The starting design is a nanobody of 119 residues, set against a globin from Gammaproteobacteria.

Target sequence: MNTPPDLDTPQNIDSFVASFYEKLLKDEVMAPVFLQDANIDVSAHLPTISLYWQKMLWGDRQYDTNMMKKHRVINVRSRFKTIHYQRWIGYFEQTAGESFAGEYTEKALRIANSVIHNMQSRMMDAGVANVS

Starting nanobody: QVQLVESGGGLVQAGGSLRLSCAASGSISSRNYTGWYRQAPGKQRELVATINSGGFPYYADSVKGRFTISRDNAKNTVYLQMNSLKPEDTAVYYCRHRQYSDDTTESYWGQGTQVTVSS

Predicted structure:
């Protein structure tokens, strides 16, 4: 009996990211947000997304603010509404729960939940576009 | 601290139905993710269904169309309606409740409830 893999290798992170985005792109509510922007090819971004998670999970917090801003695809697309944030985190949780376990998987879930919670809070507070 | 009380398991004939409940009490975060895992003898524990605080459900392929997960946020209770049960669904079913704060993730398991489906 094998223990489910953790997000402690680049290959496992690649596998997680691929599975997660496959779910997003098959969802009839989520897919239009990604496919209606002609300047964004999601599959071309998967290696960058995987690198982001490597740095967030294994780094000592040296993945600096500038790199995060360059890779904050969600923040620059203001088309997400509450339903999109809820489905996004749902698929993230599903991908983790299906095939992964361990301390880095738990850390990834905490980070993703925190990011989504903060984005929803900023959206609800304002009607004001996120200009940061 | 969070306590989970599972109920609704039992013995049922193939084709029958059962409804599992998982009631959470204590210091419940509004940011949570609750679901059901099952473990048959000699098998690994597997994810069956989940539902997050926003009500978004997930189902394993083996139960899609037969099982429905739902939640009542006022009661902090998650339900798994299991229809068209098969002998292959026989397992101990565990509720797992996960909740988040800014700094931590807490995870809790229920005691498990036996579901036995006879042919």
């Amino acid at each position: 009996m094998n223990t489910p893999p953790d997000l402690d290798t680049p290959q496992n992170i690649d596998s997680f990211v691929a599975s997660f985005y496959e779910k997003l792109l098959k969802d009839e509510v989520m897919a239009p947000v990604f496919l209606q922007d002609a300047n964004i090819d999601v599959s071309a971004h998967l290696p960058t997304i995987s690198l982001y998670w490597q740095k967030m999970l294994w780094g000592d917090r040296q993945y600096d603010t500038n790199m995060m801003k360059k890779h904050r695809v969600i923040n620059v697309r203001s088309r997400f509404k509450t339903i999109h944030y809820q489905r996004w985190i749902g698929y993230f949780e599903q991908t983790a729960g299906e095939s992964f376990a361990g301390e880095y998987t738990e850390k990834a879930l905490r980070i993703a939940n925190s990011v989504i919670h903060n984005m929803q809070s900023r959206m609800m507070d304002a009607g004001v576009a996120n200009v940061s | 601290q969070v306590q989970l009380v599972e109920s609704g398991g039992g013995l049922v004939q193939a084709g029958g139905s059962l409804r599992l409940s998982c009631a959470a009490s204590g210091s419940i975060s509004s940011r949570n993710y609750t679901g059901w895992y099952r473990q048959a003898p000699g098998k690994q524990r597997e994810l069956v269904a989940t539902i997050n605080s926003g009500g978004f459900p997930y189902y394993a392929d083996s139960v899609k169309g037969r099982f429905t997960i739902s939640r009542d946020n006022a009661k902090n209770t998650v339900y798994l309606q299991m229809n068209s049960l098969k002998p292959e669904d026989t397992a101990v079913y565990y509720c797992r409740h996960r909740q988040y704060s800014d700094d931590t993730t807490e995870s809790y398991w229920g005691q498990g409830t036996q579901v036995t489906v006879s042919s």

Binding effects here, like the structures behind them, are computed and not measured. Residues are numbered sequentially along each chain, without an antibody numbering scheme.

The nanobody sits on a mostly helical face of the target. In CDR1, Arg31 hydrogen-bonds to target Asn113 and rests on His117, while Tyr33 lies against Glu93 and bonds to its backbone. In CDR2, Asn52 bonds to the backbone of target Gln86, Phe56 covers Arg87, Gly90 and Tyr91, and Tyr58 lies along Gln94 and Glu98, hydrogen-bonding to the latter. In CDR3, Arg96 and Arg98 form salt bridges with target Glu106, and Tyr100 bonds to Glu93 while leaning on Leu109 and Asn113. From the framework, Leu47 meets target Gly97 and Glu98, and Gln44 reaches the backbone of Asn2.

Introduce threonine in place of Pro57, in CDR2, and what you get is a predicted improvement in binding. Neither side chain keeps a steady contact with the target, but nearby Asn52 trades its hydrogen bond to the Gln86 backbone for one to target Glu93. Proline restricts the backbone, so replacing it may let the loop settle differently. This candidate becomes the current lead.

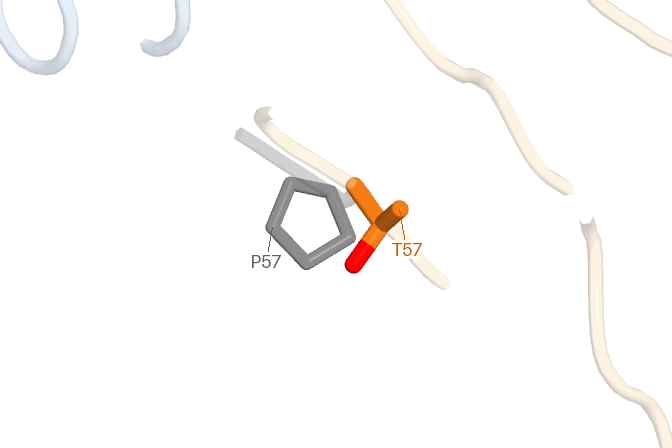
Threonine in place of Pro57, with no target residue near enough to draw; close-ups show the old side chain in gray, the new one in orange and target residues in blue. Here and below, any dashes link polar atoms that lie close in one sampled model; the text follows the consensus of the predictions, so the two can differ.

When serine in place of Tyr33 is introduced into the current lead, computed binding is improved. The tyrosine in CDR1 presses on target Glu93 and bonds to its backbone, whereas serine only grazes that residue. Lost contacts do not explain a gain, though the large ring may have been crowding the helix. Ser33 is carried forward.

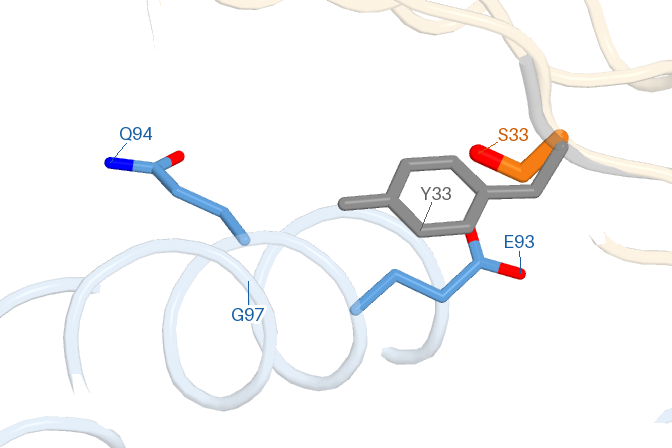
Serine in place of Tyr33, with target Glu93, Gln94 and Gly97.

The candidate with isoleucine in place of Arg98 shows essentially unchanged predicted binding. This CDR3 position gives up its salt bridge to target Glu106 and most of its contact with Leu109, while framework Tyr37 comes to rest on target Gly97. The bridge appears dispensable in this setting. The lead keeps Arg98.

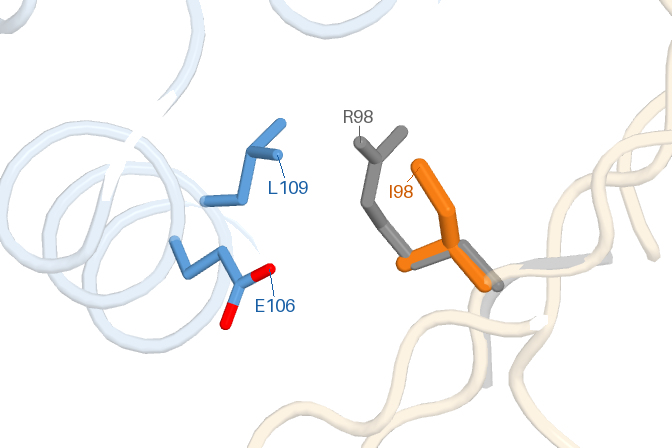
Isoleucine in place of Arg98, with target Glu106 and Leu109.

Put tyrosine in place of Gly54 and methionine in place of Tyr58, both in CDR2, and the prediction is no real shift in binding. Glycine hardly reaches target Gln86, while the new ring lies against both Gln86 and Ile89. Methionine keeps the contact with target Gln94 but loses the packing and hydrogen bond at Glu98. A gain and a loss may cancel, or neither may matter much. Both mutations are dropped.

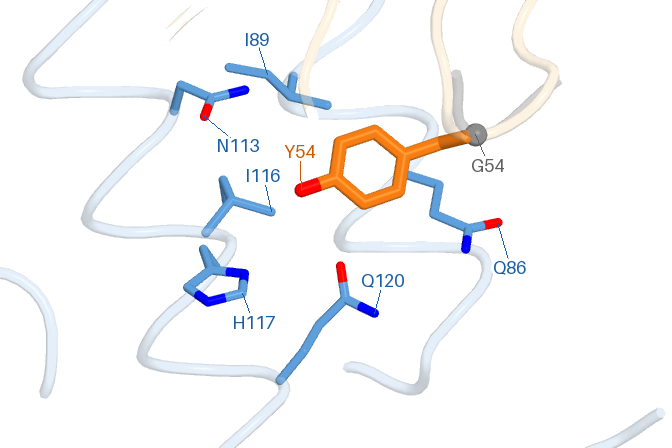
Tyrosine in place of Gly54, with target residues including Gln86, Ile89, Asn113 and His117.

With glutamate in place of Asp102, modelled binding is left about where it was. The aspartate in CDR3 only brushes target Arg110, and the longer glutamate finds no lasting partner. An opposite charge nearby is evidently no guarantee of a salt bridge. Asp102 stays.

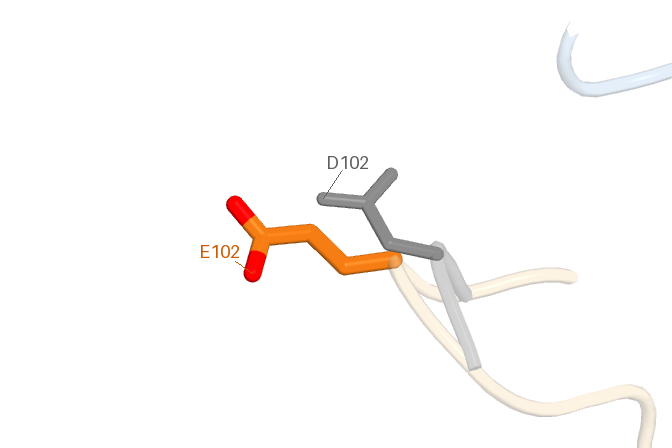
Glutamate in place of Asp102, with no target residue close enough to be shown.

The candidate carrying threonine in place of Tyr58 and valine in place of Thr105 shows improved predicted binding. In CDR2, Thr58 lets go of target Glu98 and sits against Tyr91 and Gln94. In CDR3, Val105 packs against target Glu106 and Arg110, which the threonine scarcely reached; a methyl replacing a hydroxyl could suit the hydrocarbon stems of these charged side chains.

Elsewhere, Ser33 gains a hydrogen bond to target Glu93 as Asn52 loses its own, Tyr37 meets target Gly97, and Leu47 extends to Gln94. This suggests a closer seating on the helix, but the credit cannot be split between the mutations. Both enter the current lead.

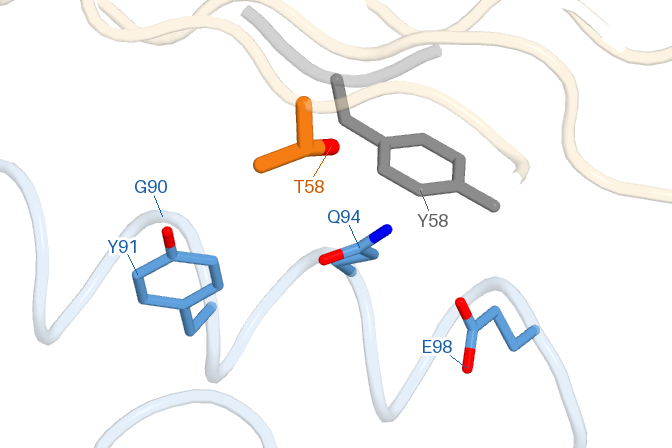
Threonine in place of Tyr58, with target Gly90, Tyr91, Gln94 and Glu98.

Introduce tyrosine in place of Thr104 and you get no appreciable change in computed binding. An aromatic ring can stack on an arginine, but this one, like the threonine before it, stays at the fringe of target Arg110. The added bulk in CDR3 finds no use, and the mutation is set aside.

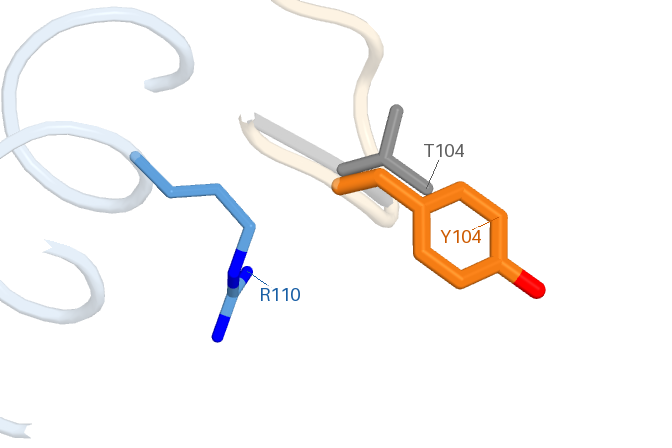
Tyrosine in place of Thr104, with target Arg110.

When threonine in place of Ser101 and glutamate in place of Asp103 go into the current lead, predicted binding is essentially unchanged. Thr101 makes glancing contact with target Arg110, where serine had no steady partner, and Glu103 skims that arginine just as the aspartate does. This stretch of CDR3 seems peripheral. Neither mutation is kept.

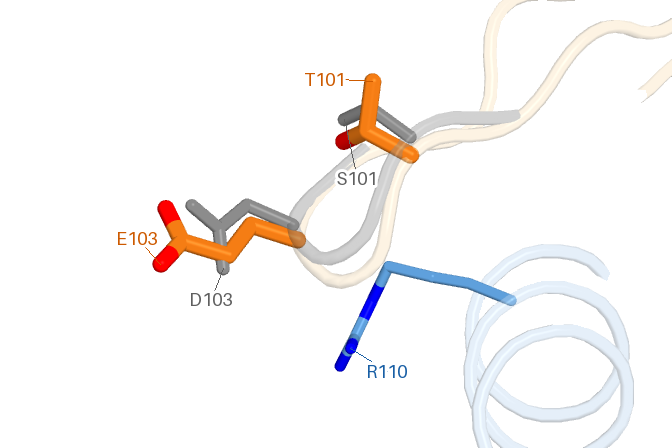
Threonine in place of Ser101 and glutamate in place of Asp103, with target Arg110.

The candidate with serine in place of Val105 is predicted to bind about as well as the lead. Serine still lies against target Arg110 but no longer against Glu106, and the binder's Arg98 slips off Leu109. So valine's fuller packing appears inessential. That hints at a role for Thr58 in the earlier gain, though the original Thr105 is not restored here to test it. Val105 remains.

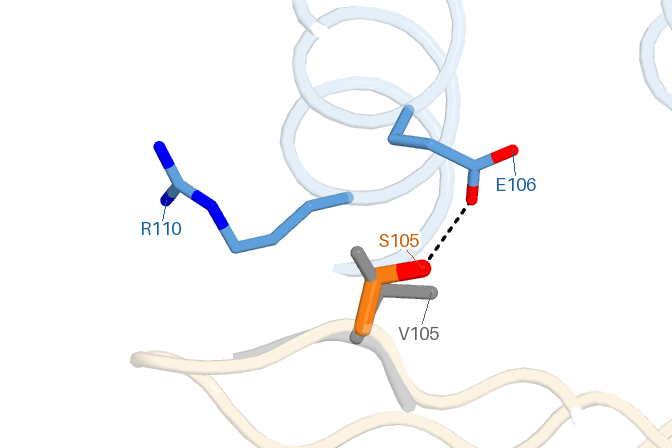
Serine in place of Val105, with target Glu106 and Arg110.

Place isoleucine where Asn52 was, and modelled binding holds level. In the current lead, this CDR2 asparagine is again bonded to the backbone of target Gln86. Isoleucine cannot make that bond and instead packs against Gln86 and Gly90, while Arg98 picks up a salt bridge to target Glu93. The new contacts may offset the lost one. The lead retains Asn52.

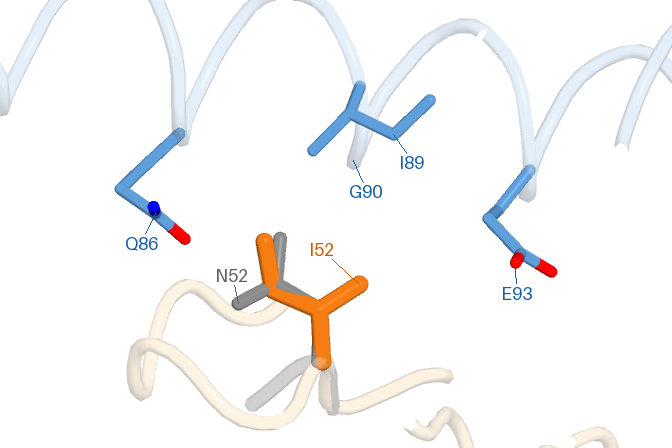
Isoleucine in place of Asn52, with target Gln86, Ile89, Gly90 and Glu93.

When isoleucine in place of Arg98 is tried again, now alongside Thr58 and Val105, predicted binding is left much the same. Isoleucine makes only light contact with target Leu109, and this time Arg96 also loses its salt bridge to Glu106. With both arginines' bridges gone at no clear cost, these charge pairs look less important than they first appear, perhaps because water competes for them. Arg98 stays.

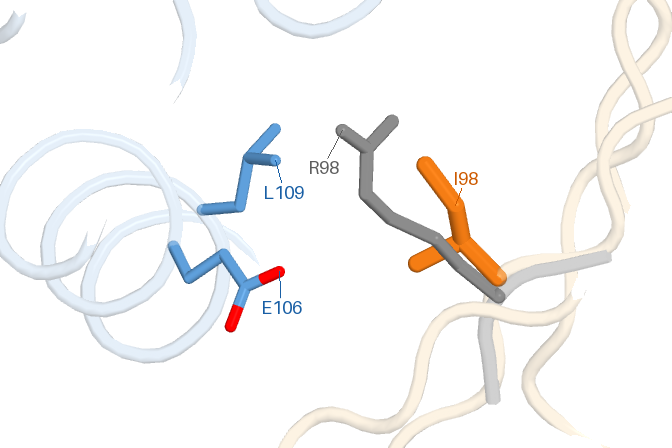
Isoleucine in place of Arg98 in the later lead, with target Glu106 and Leu109.

The candidate with threonine in place of Ser107, in CDR3, shows unchanged computed binding. Threonine hydrogen-bonds to target Glu106, which serine only approaches. Meanwhile Arg96 loses its bridge to that glutamate, and the backbone of the binder's Tyr59 loses a hydrogen bond to target Gln94. This looks like an even exchange, and it is not adopted.

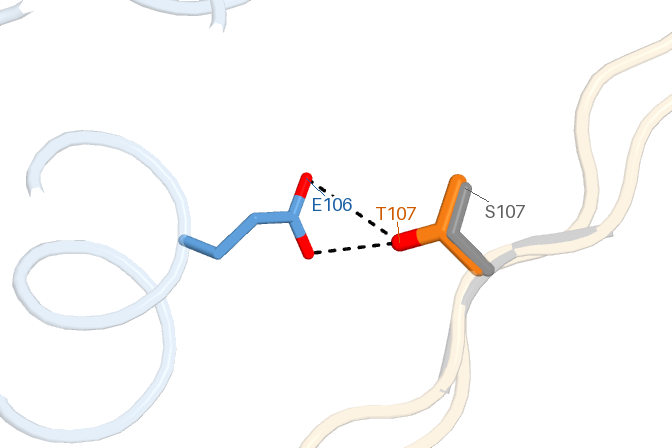
Threonine in place of Ser107, with target Glu106.

Introduce tyrosine in place of Phe56 together with asparagine in place of Tyr100, and the result is a large decline in predicted binding. The candidate has no reliable placement on the target, so its contacts cannot be read. In the lead, Phe56 spreads over target Gln86, Arg87, Gly90 and Tyr91, while Tyr100 bonds to Glu93 and lies across Leu109, Arg110 and Asn113.

An added hydroxyl at position 56 may not fit, and asparagine is probably too small and polar to replace the ring at position 100. Either mutation or both could be responsible, and both are discarded.

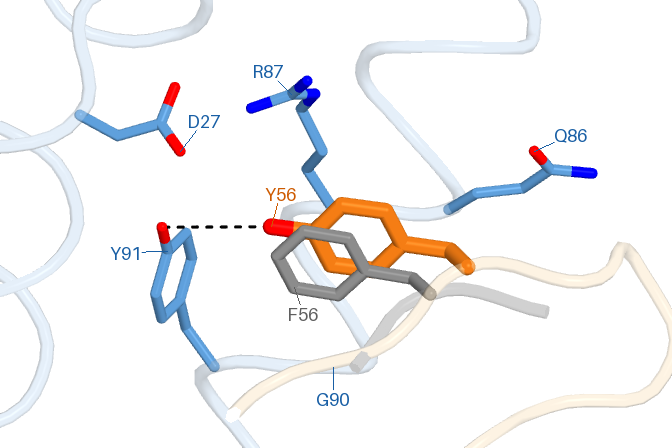
Tyrosine in place of Phe56, with target Asp27, Gln86, Arg87, Gly90 and Tyr91.

When threonine goes in place of both Ser33 and Ser107, modelled binding is essentially unchanged. Thr33 preserves the hydrogen bond to target Glu93 and adds some packing against it, so there seems to be room for an extra methyl. Thr107 again bonds to target Glu106 as Arg96 loses its bridge. The lead keeps both serines.

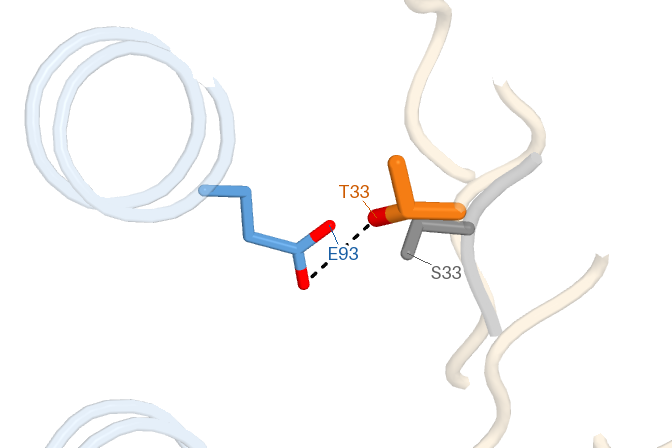
Threonine in place of Ser33, with target Glu93.

The candidate with serine in place of Thr104 shows no meaningful change in predicted binding. Serine stays on the margin of target Arg110, as threonine and tyrosine do, so size seems to matter little here. Thr104 is retained.

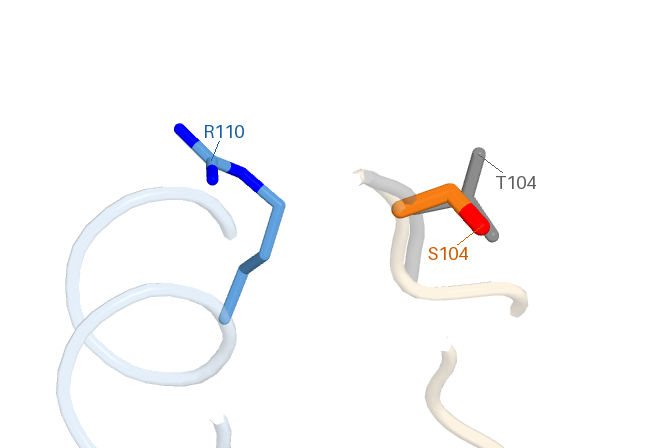
Serine in place of Thr104, with target Arg110.

The best design overall carries Ser33, Thr57, Thr58 and Val105. Its predicted binding is far better than the starting design's, and its interface is modelled with confidence.

Final nanobody: QVQLVESGGGLVQAGGSLRLSCAASGSISSRNSTGWYRQAPGKQRELVATINSGGFTTYADSVKGRFTISRDNAKNTVYLQMNSLKPEDTAVYYCRHRQYSDDTVESYWGQGTQVTVSS

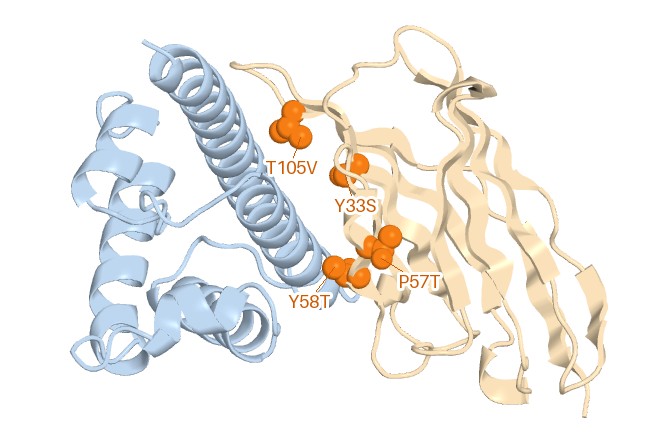
The whole final complex, with the target in pale blue, the binder in pale orange and the side chains that differ from the start as orange spheres.

For this target, the predictions favor keeping aromatic rings at binder positions 56 and 100: phenylalanine over target Gly90 and its neighbors, and tyrosine over Leu109 and Asn113 with its hydroxyl available to Glu93. Between these patches, they favor a small hydroxyl side chain at position 33, facing Glu93. In CDR2 they favor threonine over proline at 57, and threonine at 58 against target Tyr91 and Gln94, although the latter is supported only in combination with Val105. Arg31 on target Asn113 and His117, and framework Tyr37 and Leu47 around Gly97, complete the main surface but are untested by mutation.

Position 52 accepts asparagine or isoleucine, and 105 accepts valine or serine. Extra hydrogen bonds to target Glu106 bring no predicted gain, nor do the mutations tried at binder positions 101 to 104 near Arg110. What the predictions argue against is a bulky tyrosine at 33, proline at 57 and, above all, the paired replacement of Phe56 with tyrosine and Tyr100 with asparagine.